Biochemist: The target is a chitin-binding type-2 domain-containing protein from Chelicerata: MYPAQKKKEKENKAKERSQGSKRAAYELPDGVEFIVGPVKTSFSCPAKNGYFADVDNNCQIFHVCNVVPKDDGSTEVQQYSFFCGNQTVFNQFSLTCAFPEDAVPCRSSPDFFYLNDKIGQEKVFLHDDSDVARAIPLIPRYQQGAFKA

The starting minibinder is: NKEKEKIKQKFLKEFEEFIEEYEKKLKEKGIKYDKKKFRAFMYEQFESAVLIGFRLSDEEMEQYLEDYLNNLKEQMQQNLEAGGPPLFYIPN

Predicted structure:
Amino acid sequence: MYPAQKKKEKENKAKERSQGSKRAAYELPDGVEFIVGPVKTSFSCPAKNGYFADVDNNCQIFHVCNVVPKDDGSTEVQQYSFFCGNQTVFNQFSLTCAFPEDAVPCRSSPDFFYLNDKIGQEKVFLHDDSDVARAIPLIPRYQQGAFKA
Amino acid sequence: NKEKEKIKQKFLKEFEEFIEEYEKKLKEKGIKYDKKKFRAFMYEQFESAVLIGFRLSDEEMEQYLEDYLNNLKEQMQQNLEAGGPPLFYIPN
Repeated sequence: MYPAQKKKEKENKAKERSQGSKRAAYELPDGVEFIVGPVKTSFSCPAKNGYFADVDNNCQIFHVCNVVPKDDGSTEVQQYSFFCGNQTVFNQFSLTCAFPEDAVPCRSSPDFFYLNDKIGQEKVFLHDDSDVARAIPLIPRYQQGAFKA
Repeated sequence: NKEKEKIKQKFLKEFEEFIEEYEKKLKEKGIKYDKKKFRAFMYEQFESAVLIGFRLSDEEMEQYLEDYLNNLKEQMQQNLEAGGPPLFYIPN
């Protein structure tokens, strides 16, 4: 079994689908580019379930990644892309769209990707006190003077 | 804090009503999901928002939770209309 080859083949197929839908980037509705500008297509789902802010599009877009086993023993990585409307951005900390003043900075989103590991686990809270303590100083509404803690 | 607990319970009621409505729509569309895992995740997200709200003034908490819940509802309805998997649950 060649896991690296299977990953490479899956990545190539995802890349081809992305190229094949160039005019409707990520299959987002027409008109999104009027609001966010040209949509960059640099993001592709990893082989991991979860919610991912699209940092390259200023977190105005996020992706839901779903790893699905197929009957032939291979896996399919499904990518569903969404626009955060109403002047919101994807807040990686809460895994939902929020006003920018209530969200962790877009550039900090990768620091919170680990929260996806908690999805689907019974009696595992999304956040503990240390997660909140880490996020609060980053959130603009609570960052008066930037370092009040 | 008695006032913050009152605010939490107000929005918890709205949250629970929305979850029940959403699950009904999932059933009507024939979408299979693990109800226990979905609810556990949804309540965890709500509790996270409350945890943040408890660090705010009473007025800020109320506005924050109102905005949070409205945005959550809109995001979940958008996903349901798009026909993707339930946004806040991906079983493996």

Where do they meet?

Structural biologist: Binder helices 2 and 3 and the tail cover target strands bearing Tyr51, Phe62 and Phe82, plus nearby loops and helices. The structures, and each change's effect on binding, are computed rather than measured.

Biochemist: What comes of the first trial, Glu44 to Gln with Gln45 to Leu, in helix 2?

Structural biologist: The pair is predicted to strengthen binding and is kept. Glu44 only grazes the target, whereas Gln44 hydrogen-bonds to its backbone at Lys118, Gly120 and Val124, plausibly because an amide can donate hydrogen bonds. Leu45 gives up a bond to target Ser94. Neither substitution is tested alone.

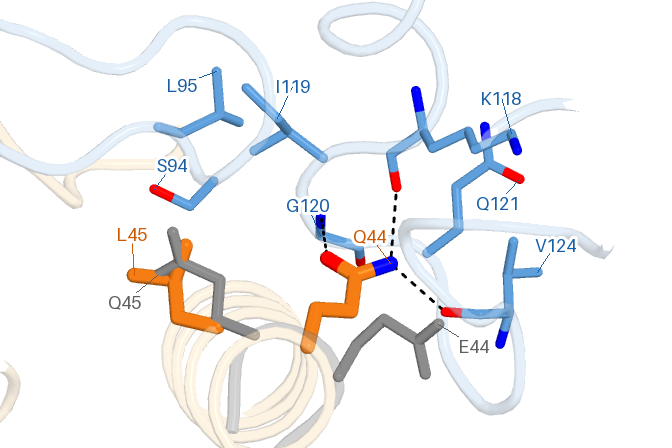
Glu44 to Gln and Gln45 to Leu near Ser94, Lys118 and Val124, with old side chains gray, new ones orange and target residues blue. The close-ups each come from a single predicted structure, whose polar contacts are dashed; a bond that most other predictions lack is treated as absent in the text.

Biochemist: And Ser48 to Glu, a turn along?

Structural biologist: It underperforms in silico. Glutamate keeps serine's hydrogen bond to target His127 and adds backbone bonds there and at Leu126, so the contacts don't explain the loss. Partly burying a charge may be costly.

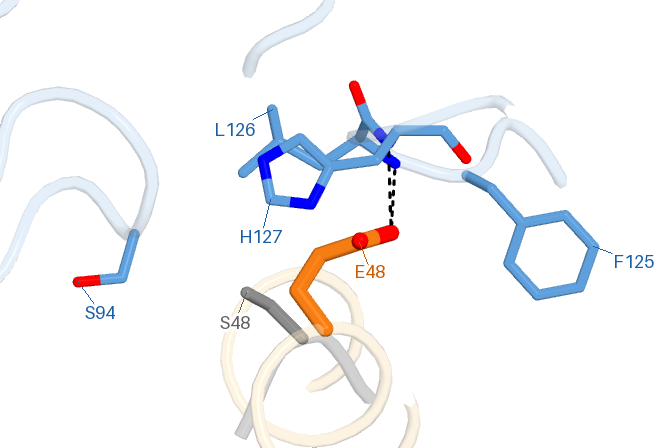
Ser48 to Glu beside target Leu126 and His127.

Biochemist: What about Leu45 to Ser with Glu74 to Asp?

Structural biologist: They tie with the best design so far, and ties aren't carried forward. Serine, like leucine, only brushes the target. In helix 3, the shorter Asp74 loses a hydrogen bond to target Asn86, which appears dispensable.

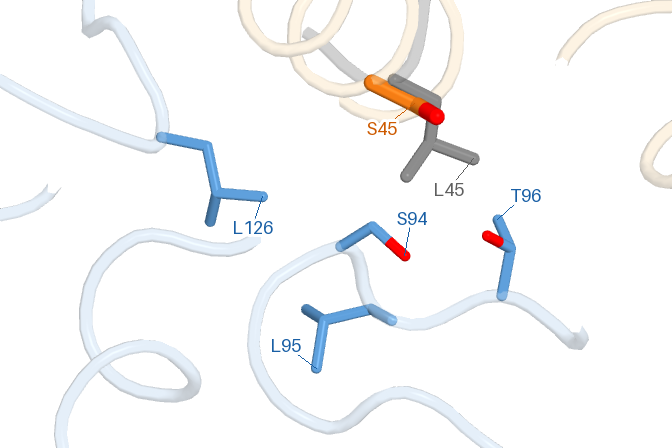
Leu45 to Ser near target Ser94 and Thr96.

Biochemist: Phe54 to Glu with Tyr64 to Lys?

Structural biologist: Predicted binding hardly moves. Position 54 has no lasting contact either way. Lys64 replaces packing against target Asp102 with a salt bridge, perhaps offset by repulsion from target Arg141.

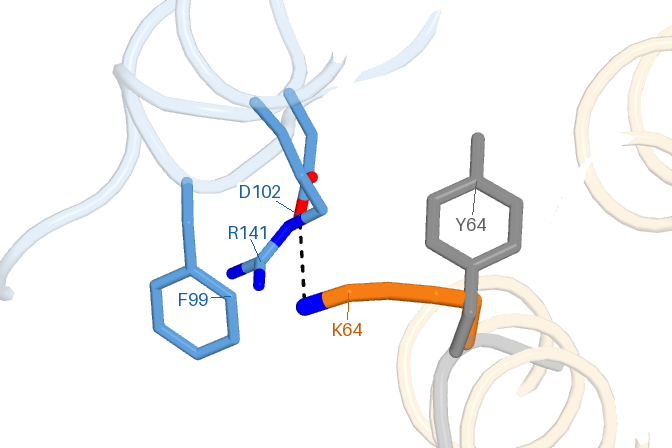
Tyr64 to Lys near target Asp102 and Arg141.

Biochemist: How do Arg55 to Glu and Ile90 to Arg fare?

Structural biologist: About equally by the score. Position 55 trades target Val132 and Ile136 for Phe147, while the tail's position 90 loses only a faint contact with target Ile119.

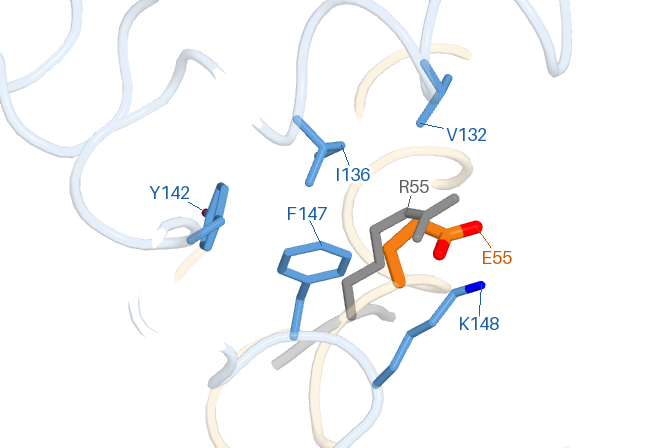
Arg55 to Glu with target Val132, Ile136 and Phe147.

Biochemist: Asn79 to Met, in helix 3?

Structural biologist: This is predicted to bind far more tightly and becomes the best design so far. Asparagine rests against target Phe82; methionine also reaches Tyr51 and Phe62. A flexible, nonpolar side chain probably suits that aromatic patch better than an amide. The binder also shifts, bringing its Gln78 against target Phe82 and Phe83, while its Leu87 leaves Phe62 and Phe82.

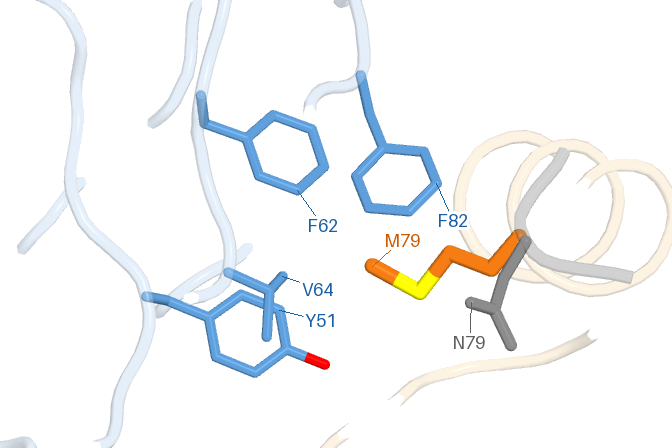
Asn79 to Met among target Tyr51, Phe62 and Phe82.

Biochemist: Ser48 to Thr together with Ile52 to Leu?

Structural biologist: The pair is superior by the score, and both stay. Thr48 preserves the hydrogen bond to target His127 and adds packing there and on Ser94. Leu52 retains the contacts with target Tyr142 and adds Phe93. Helix 2 probably fits more snugly, though the credit can't be divided.

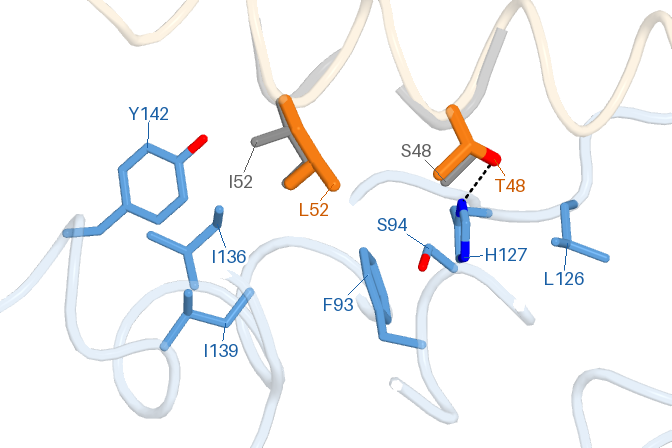
Ser48 to Thr and Ile52 to Leu with target Phe93, Ser94, His127 and Tyr142.

Biochemist: Then Thr48 to Gln?

Structural biologist: It comes out level. Glutamine hydrogen-bonds to target Ser94 instead of His127 and touches Leu126, while binder Leu51 and Leu52 lose some packing. Tolerance of this similarly sized amide suggests that glutamate's problem is charge.

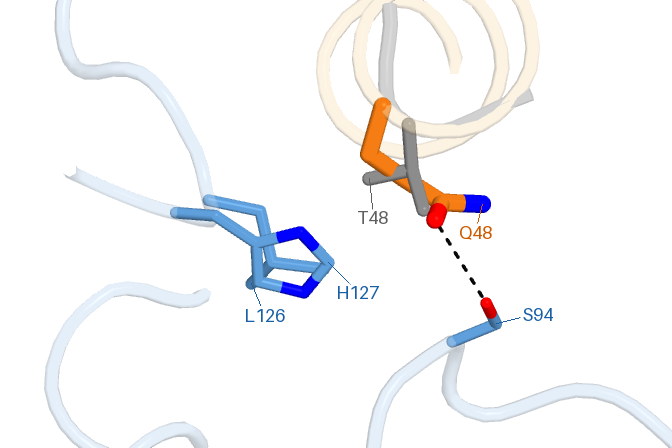
Thr48 to Gln beside target Ser94, Leu126 and His127.

Biochemist: Leu56 to Met with Gln75 to Met?

Structural biologist: No real change is expected. In the loop, Met56 lies against target Arg141 and Tyr142 as leucine does. Met75 forfeits hydrogen bonds to the target backbone at Leu95 and Cys97, but extra packing on Cys97 may compensate.

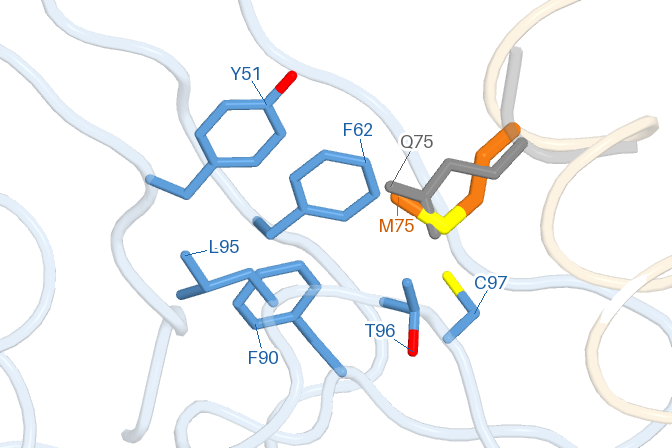
Gln75 to Met near target Phe62, Leu95 and Cys97.

Biochemist: What of Arg55 to Lys and Ser57 to Asp?

Structural biologist: The trial is neutral in silico. Lysine, also long and positive, matches arginine's packing on target Ile136 and Tyr142. Position 57 gains just a glancing contact with target Lys148.

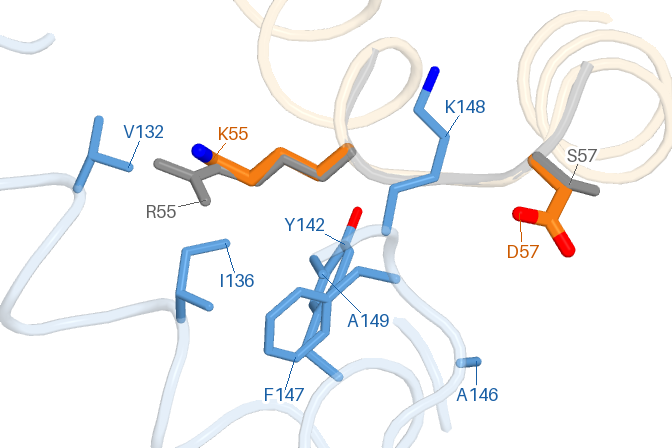
Arg55 to Lys and Ser57 to Asp with target Ile136, Tyr142 and Lys148.

Biochemist: Asn71 to Leu, in helix 3?

Structural biologist: Modelled binding stays about the same. Leucine settles against target Thr88, Ala98 and Phe99, which asparagine only skims. The contacts don't reveal why that brings no gain.

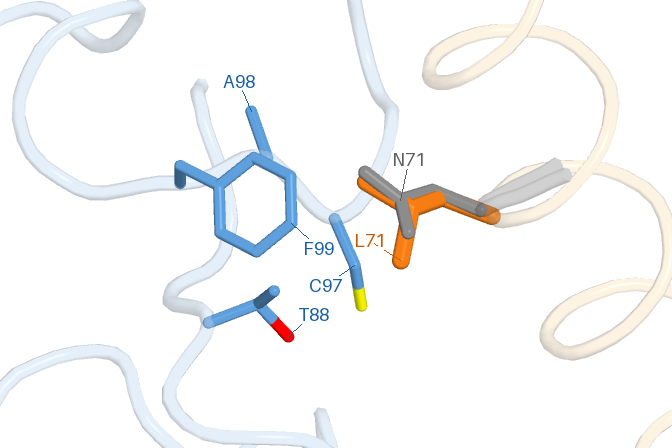
Asn71 to Leu beside target Thr88, Ala98 and Phe99.

Biochemist: Leu45 to Gly with Gly83 to Glu?

Structural biologist: Together they are predicted to weaken binding. Gly45 loses leucine's light contacts, and loop position 83 has no stable partner either way. Binder Met79 loses target Phe62, and binder Gln75 its bond to target Leu95. Since serine is tolerated at 45, glycine may loosen the helix, but Glu83 could also be responsible.

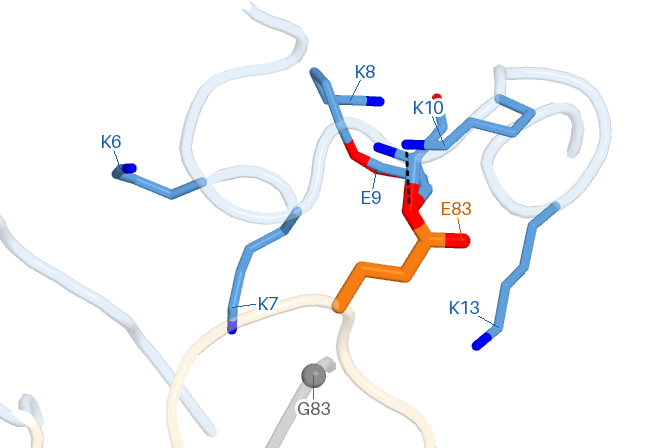
Gly83 to Glu with target Lys6, Lys7, Glu9 and Lys10.

Biochemist: Met79 to Ile with Pro86 to Gln?

Structural biologist: They roughly match the best design so far. Ile79, still nonpolar, holds target Tyr51 and Phe82 but not Phe62. Gln86 exchanges packing on target Val64 and Phe82 for a backbone hydrogen bond to Asn66, possibly balancing the losses.

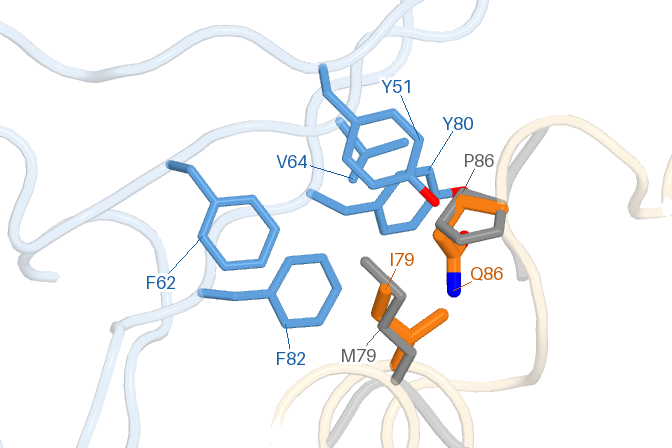
Met79 to Ile and Pro86 to Gln among target Tyr51, Val64 and Phe82.

Biochemist: Glu60 to Arg, in helix 3?

Structural biologist: It is expected neither to help nor to hurt. Glutamate has no persistent contact, and arginine sits near the like-charged target Arg141 without evident penalty, perhaps screened by water.

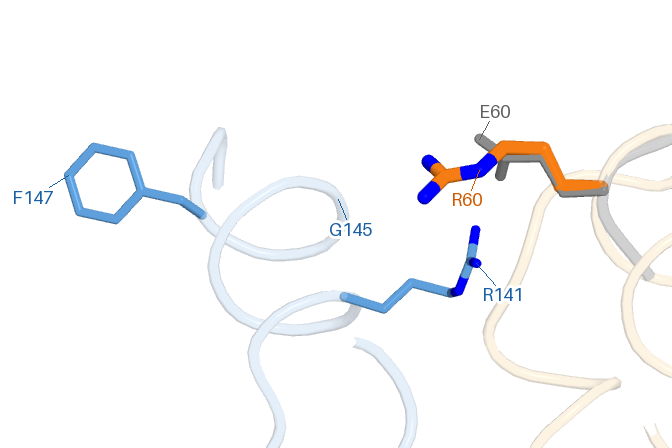
Glu60 to Arg near target Arg141.

Biochemist: Ala40 to Thr, in helix 2?

Structural biologist: The two are comparable by the score. Alanine touches target Gly120 and Glu122, threonine only Gly120, so the extra bulk seems to offer nothing.

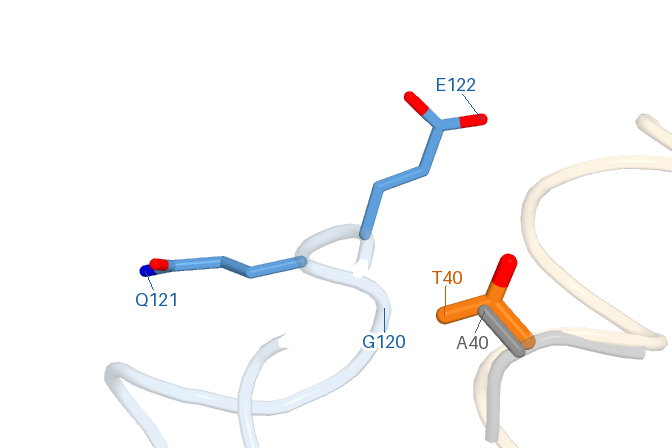
Ala40 to Thr beside target Gly120 and Glu122.

Biochemist: Which design is best overall?

Structural biologist: The one carrying Gln44, Leu45, Thr48, Leu52 and Met79, predicted to bind far more tightly than the start, with a confidently modelled interface: NKEKEKIKQKFLKEFEEFIEEYEKKLKEKGIKYDKKKFRAFMYQLFETAVLLGFRLSDEEMEQYLEDYLNNLKEQMQQMLEAGGPPLFYIPN

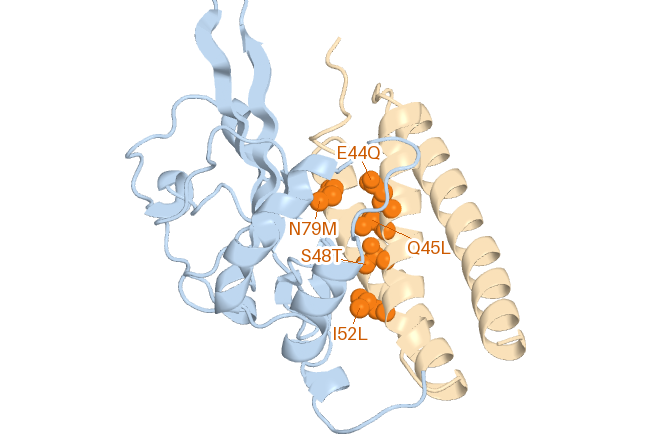
The final complex, with the target pale blue, the binder pale orange and substituted side chains as orange spheres.

Biochemist: So what does this target want from a binder?

Structural biologist: Above all, the predictions favor a nonpolar side chain at binder position 79, against the target's aromatic patch. On evidence from paired substitutions, they also favor an amide at 44 to bond with target backbone, a neutral polar residue at 48 beside target His127, and leucine at 52 against target Phe93 and Tyr142. Binder positions 55, 64, 71 and 75 accept varied chemistry. The predictions argue against glutamate at 48, and against combining glycine at 45 with glutamate at 83.